Target, a bacterial threonylcarbamoyl-AMP synthase: MKRNNLQQASEKLHTGGVIAYPTESCYGLGCDPKDEQAIKMLLKIKHRDWTKGLILIAASVEQLYPYIDTNKFNIDKTEPGWPGPITWVVPAAENVSQYLRGDHAGIAVRVSDHPLTALICRTFDGPIVSTSANPEGCPPALSARDVRRYFGDKIDFIVKGSLGRLKKPTPIYDVLSGLCLRT

Starting minibinder, 63 residues: DEDEDEEGVSEEERLDNRRNRLFTKTFYRLEDKYPGISRAEIFYYVVDLYMSGNFEEIKRLAQ

This is the structural model for those sequences.
């Protein structure tokens, strides 16, 4: 049976691949958040300092529960903005890879309202790592062509589709302090 | 569609790419048309059409 490209992307994620895919404002790079070697490869491809951490993007808050410590914050604080273009830094679950968290105790998470992004997470049946599809210091990719220009064959699969309606990356808030970390 | 002209892209891949764009377009059109319906309800409705292969209905809804 012929698999569609969402099923192909999901298979790459499950085998430790790095994919590119559309998000609200730009193409993102992603991998399985449970696969530390895939996370390290993503960081290498992007030339990103691991201490900065990465975002975990999901189709629902339920997908995030294995990665967040709901005993340490009020999950209802995130409810008004999700699904939506808002990223929260929340207390991380104990077993979350340091390469996902960076040198922080918390983890940046988002329940996306971009329909194709959400469909990718739903097909994978879990959240995926998310970071803008560009080498560190370069502008984010806005198309599959930009992704190929930046990364060539280093990306295992590209899900092509339309970007969402956001003109810049999502704002980021810290759930414990309420402070805006990125506008 | 600009991606249709890429060398080495199979007919099936072109169709998948169009379906992904159609899915996204339809979702936003329904969201704009029915602001009283939650994004989750619109999403699950269009996902069900997508997963059942009902792309003609998705296309009709995008108009």

The binder began with two helices laid across a nonpolar patch on the target formed by Pro115, Leu116, Ala118 and Leu119. Around this patch lay the target's Asn5 and the charged Asp113, Arg122, Lys160 and Arg165. All structures and binding outcomes here were computational predictions, and none came from an assay. Each variant was compared with the template, the best design up to that point.

## Y28L

Binder Tyr28, in helix 1, packed against target Pro115, Gly164 and Arg165 and made a backbone hydrogen bond to Arg165. Leucine was predicted to impair binding severely, and the template stayed. The variant could not be placed reliably on the target. A shorter, branched side chain probably could not span the surface that the flat ring had covered.

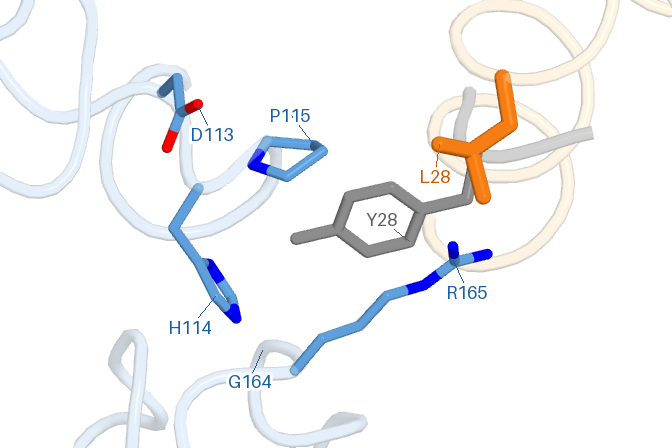
Y28L near target Pro115, Gly164 and Arg165, with the old side chain in gray, the new one in orange and target residues in blue. Here and below, any dashes link polar atoms that lie close in one sampled model; the text goes by what most predictions agree on, which may be fewer bonds.

## E31R

Binder Glu31, in helix 1, only grazed target Arg165. With arginine, predicted affinity was higher, and this variant became the template. Arg31 formed a salt bridge with target Asp113. Binder Arg39 also gained a hydrogen bond to the backbone of target Pro83, while binder Phe23 lost its packing on target Leu116. The charge reversal likely helped by giving Asp113 a second positive partner beside Arg39.

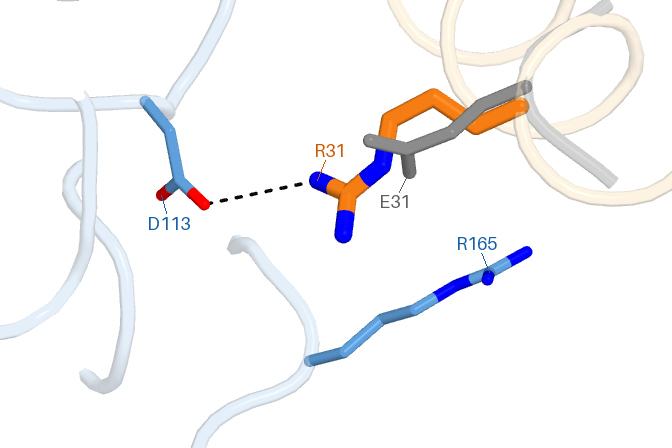
E31R with target Asp113 and Arg165.

## N20D

Binder Asn20, in helix 1, hydrogen-bonded to target Asn5 and packed on Leu116. Aspartate was far inferior by the score and was discarded. Asp20 kept both contacts, but binder Asp16 lost its packing and its hydrogen bond to the backbone of target Asn5. Aspartate has asparagine's shape but lacks its hydrogen-bond donor, and a new negative charge one turn from Asp16 may have unsettled this polar network.

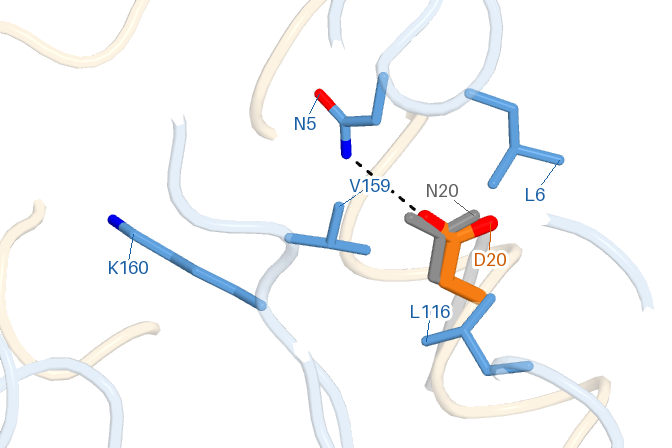
N20D among target Asn5, Leu116 and Lys160.

## G53I

Binder Gly53, in a loop, had no lasting contact with the target. Isoleucine lowered predicted affinity and was not kept. Ile53 made no stable contact either, but the interface shifted. Binder Ala40 and Met51 gained packing on target Pro83 and Leu119, respectively. Binder Tyr28 lost target Pro115, Val47 lost Leu119, and Arg39 lost its hydrogen bond to Pro83. The loop may have needed a backbone conformation that glycine adopts more easily than isoleucine.

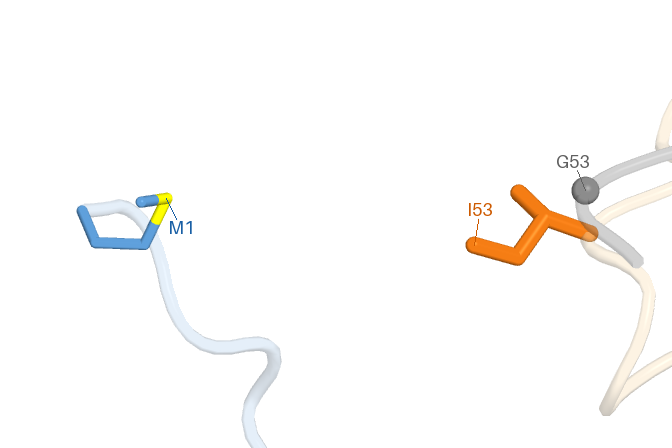
G53I with target Met1.

## F27H

Binder Phe27, in helix 1, rested on target Pro115. Histidine was predicted to improve binding and joined Arg31 in the template. His27 still packed on Pro115, while binder Glu4 lost contact with target Arg145 and binder Arg39 lost its hydrogen bond to target Pro83. These contacts did not explain the gain, though a smaller, more polar ring may have suited the border between Pro115 and the charged Asp113.

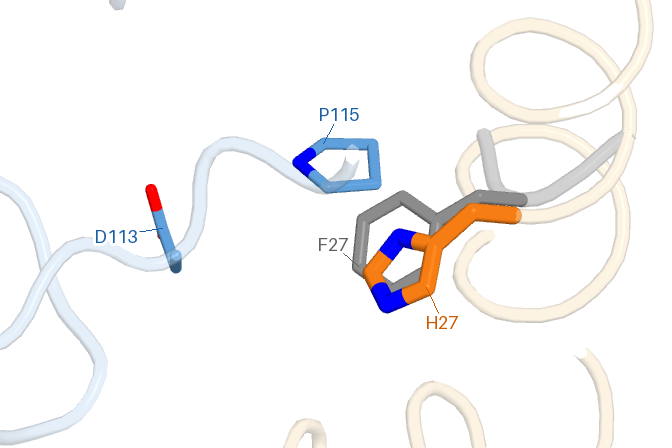
F27H beside target Asp113 and Pro115.

## S38P

Binder Ser38, in the loop before helix 2, made no steady target contact. Proline left predicted affinity about the same, so the template was retained. Pro38 also stayed off the target, although the distant binder Glu12 gained a salt bridge with target Lys2. The loop apparently tolerated a more rigid residue.

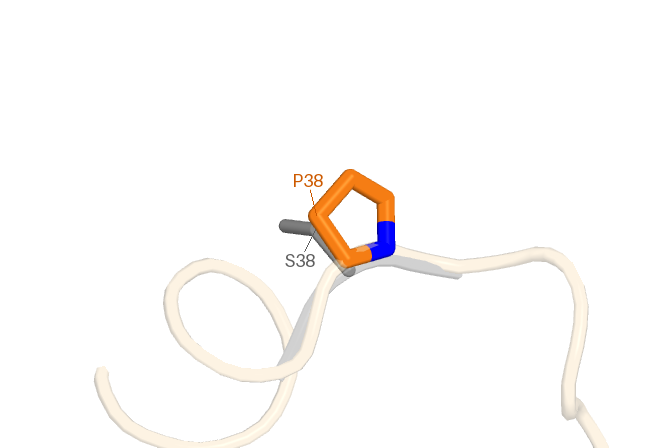
S38P, with no target residue close enough to be drawn.

## N20W

The template's Asn20 lay against target Leu116 and hydrogen-bonded to Asn5. Predicted affinity was much lower with tryptophan, and the substitution was dropped. No dependable bound arrangement emerged, probably because the large ring did not fit. Together with N20D, this suggested that the position needed a side chain both compact and neutral.

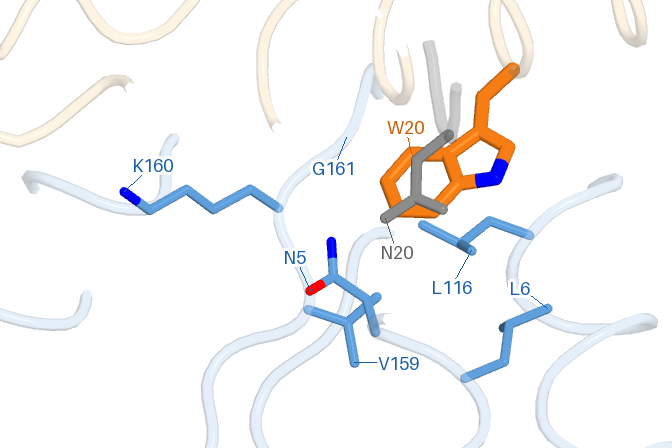
N20W among target Asn5, Leu116, Lys160 and Gly161.

## V47A

Binder Val47, in helix 2, packed on target Leu119 and Arg122. The alanine variant was superior by the score and became the template, carrying Arg31 and His27 with it. Ala47 only brushed those two target residues, but binder Asp48 gained a salt bridge with Arg122. Removing two methyl groups may have let Arg122 reach the aspartate, and alanine also favors a helix more than valine does.

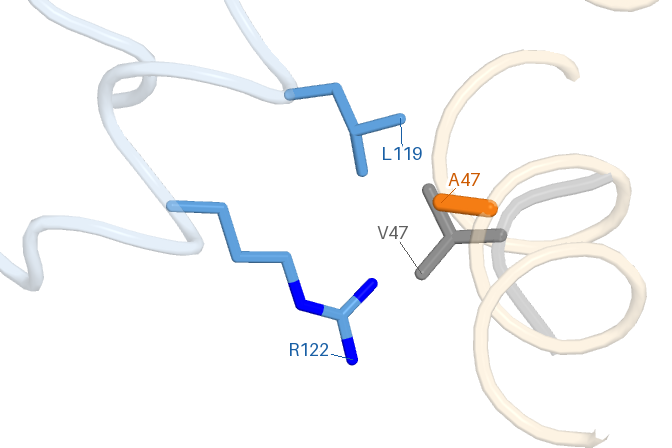
V47A facing target Leu119 and Arg122.

## E6D

Binder Glu6, in the N-terminal loop, by now made only marginal contact with target Lys160. Shortening it to aspartate had little effect on predicted binding, and the template stood. Asp6 was just as marginal. Binder Glu13 gained a salt bridge with Lys160, and binder Tyr44 packed on target Arg122. The length of this peripheral side chain seemed unimportant.

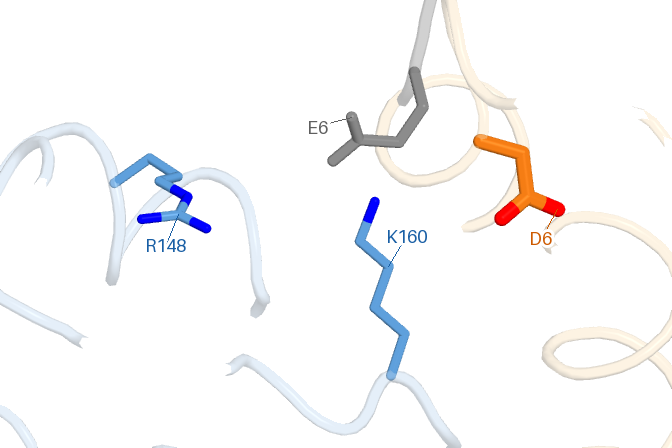
E6D near target Arg148 and Lys160.

## A40T

Binder Ala40, in helix 2, packed on target Pro83. Threonine was comparable by the score and was not adopted. Thr40 made only slight contact with Pro83, while binder Tyr44 gained packing on target Arg122. The changes may have offset each other, or both contacts may have been minor.

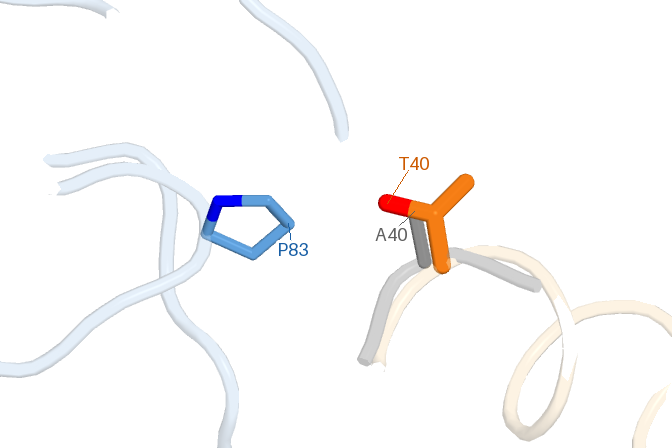
A40T beside target Pro83.

## Y44E

Binder Tyr44, in helix 2, lightly touched target Ala59, Ser60 and Arg122. With glutamate, predicted affinity was essentially unchanged, and tyrosine was kept. Glu44 formed a salt bridge with Arg122. That arginine already paired with binder Asp48, so a second acidic partner probably added little.

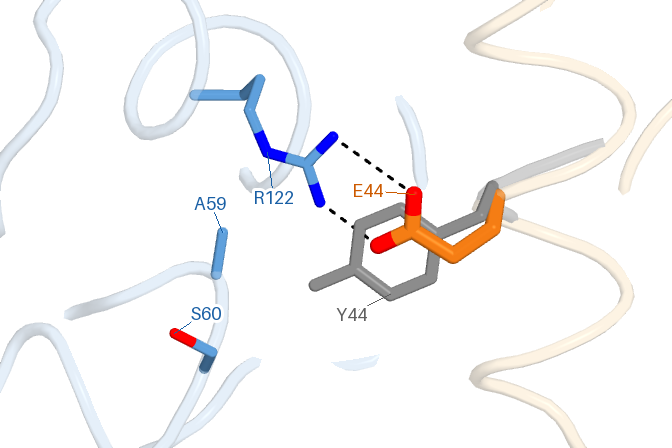
Y44E with target Ala59, Ser60 and Arg122.

## V9L

Binder Val9, in the N-terminal loop, skimmed target Lys160. Leucine was predicted neither to improve nor to impair binding appreciably, leaving the template in place. Leu9 touched Lys160 just as lightly, so the extra carbon apparently found little surface to cover.

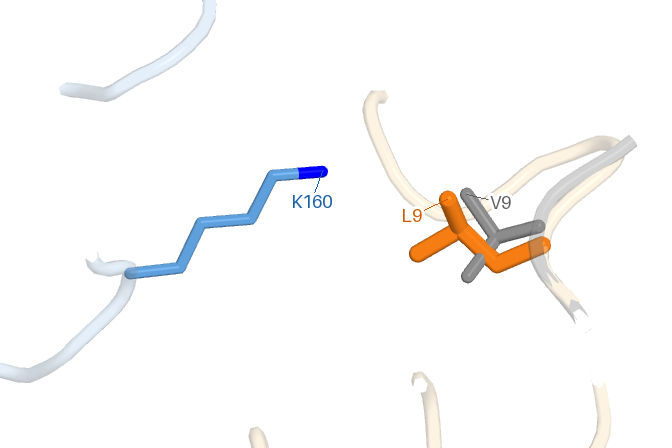
V9L near target Lys160.

## E6L

The template's Glu6 lay at the edge of contact with target Lys160. Leucine gave similar predicted affinity and was not carried forward. Leu6 of the binder had no steady target contact. As with E6D, binder Glu13 paired with Lys160 and binder Tyr44 packed on target Arg122. The charge at position 6 thus appeared dispensable, perhaps because Glu13 could stand in for it.

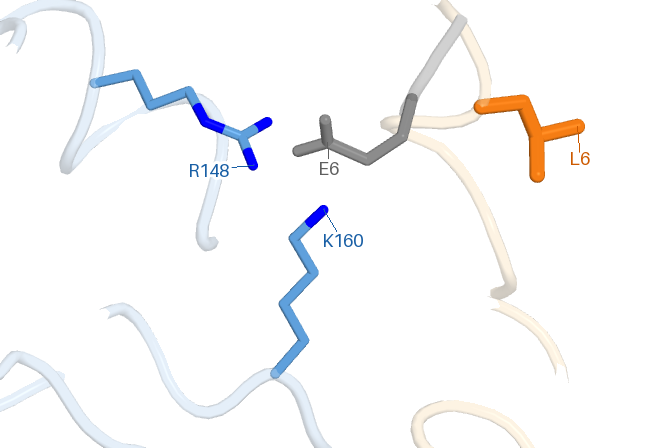
E6L near target Arg148 and Lys160.

## Y50I

Binder Tyr50, in helix 2, packed on target Leu6 and Leu119. A large drop in predicted affinity followed the substitution, and the template was kept. Ile50 made no lasting target contact. Binder Ala40 lost target Pro83, the bridge from binder Asp48 to target Arg122 broke, and binder Arg31 came close to the like-charged target Arg165. Binder Tyr44 gained packing and a hydrogen bond with Arg122. Isoleucine was probably too short to reach the two leucines, showing that hydrophobicity alone might not suffice here.

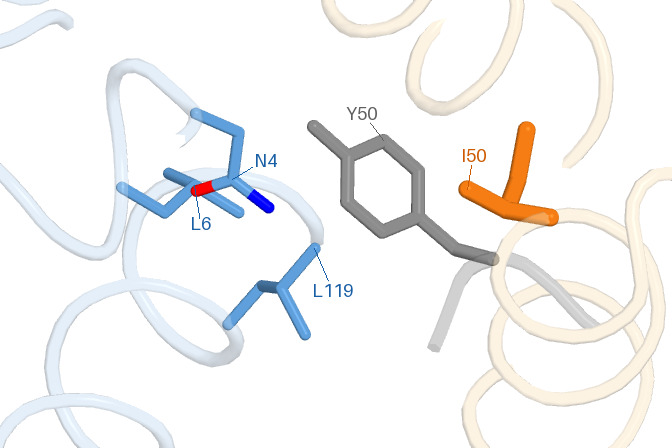
Y50I with target Asn4, Leu6 and Leu119.

## E12D

Binder Glu12, in helix 1, packed against target Lys2. Aspartate was about level by the score, so the template did not change. Asp12 kept the packing and added a salt bridge with Lys2. An ion pair so near the target's terminus was probably too exposed to contribute much.

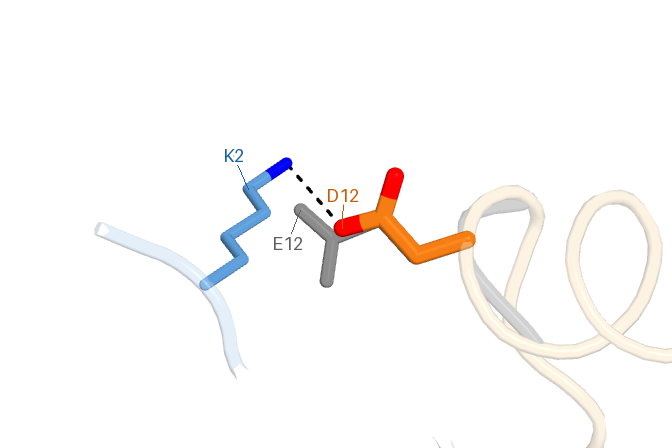
E12D beside target Lys2.

## The best design

Final sequence: DEDEDEEGVSEEERLDNRRNRLFTKTHYRLRDKYPGISRAEIFYYVADLYMSGNFEEIKRLAQ

The best design carried F27H+E31R+V47A. It was far superior to the starting design by the score, and its interface was modelled with confidence.

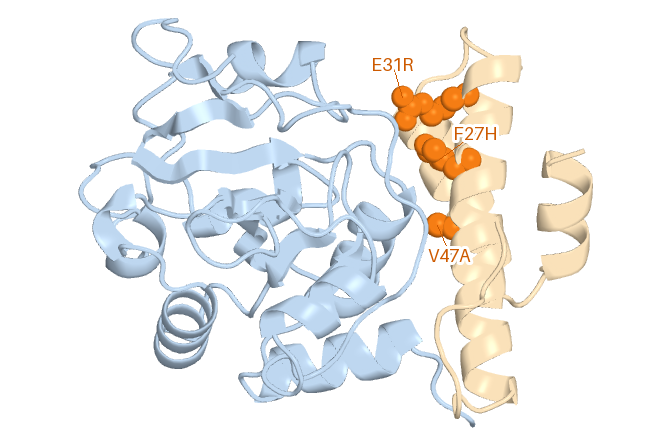
The final complex, with the target in pale blue, the binder in pale orange and side chains that differ from the start as orange spheres.

## What this target wants

The predictions favored aromatic rings over the target's nonpolar surface. Binder Tyr28 covered target Pro115, Gly164 and Arg165, and binder Tyr50 reached target Leu6 and Leu119. Binder Phe23 and Phe43 also covered the central patch, though neither was varied. At binder position 27, histidine was preferred to phenylalanine against target Pro115, and at 47 the small alanine was preferred to valine.

Among polar contacts, the predictions favored a compact, neutral amide at binder position 20, which joined Asp16 and Asn17 in hydrogen bonding to target Asn5. They also favored arginine at 31, alongside binder Arg39, facing target Asp113. Binder Asp32 and Asp48 completed the charged rim by pairing with target Arg165 and Arg122, respectively.

The substitutions to avoid, by these predictions, were shorter aliphatic side chains at binder positions 28 and 50, negative charge or bulk at 20, and a branched residue in place of Gly53. Positions 6, 9, 12, 38, 40 and 44 tolerated the changes tried, and extra salt bridges to target Lys2, Lys160 or an already paired Arg122 brought no clear gain in predicted affinity.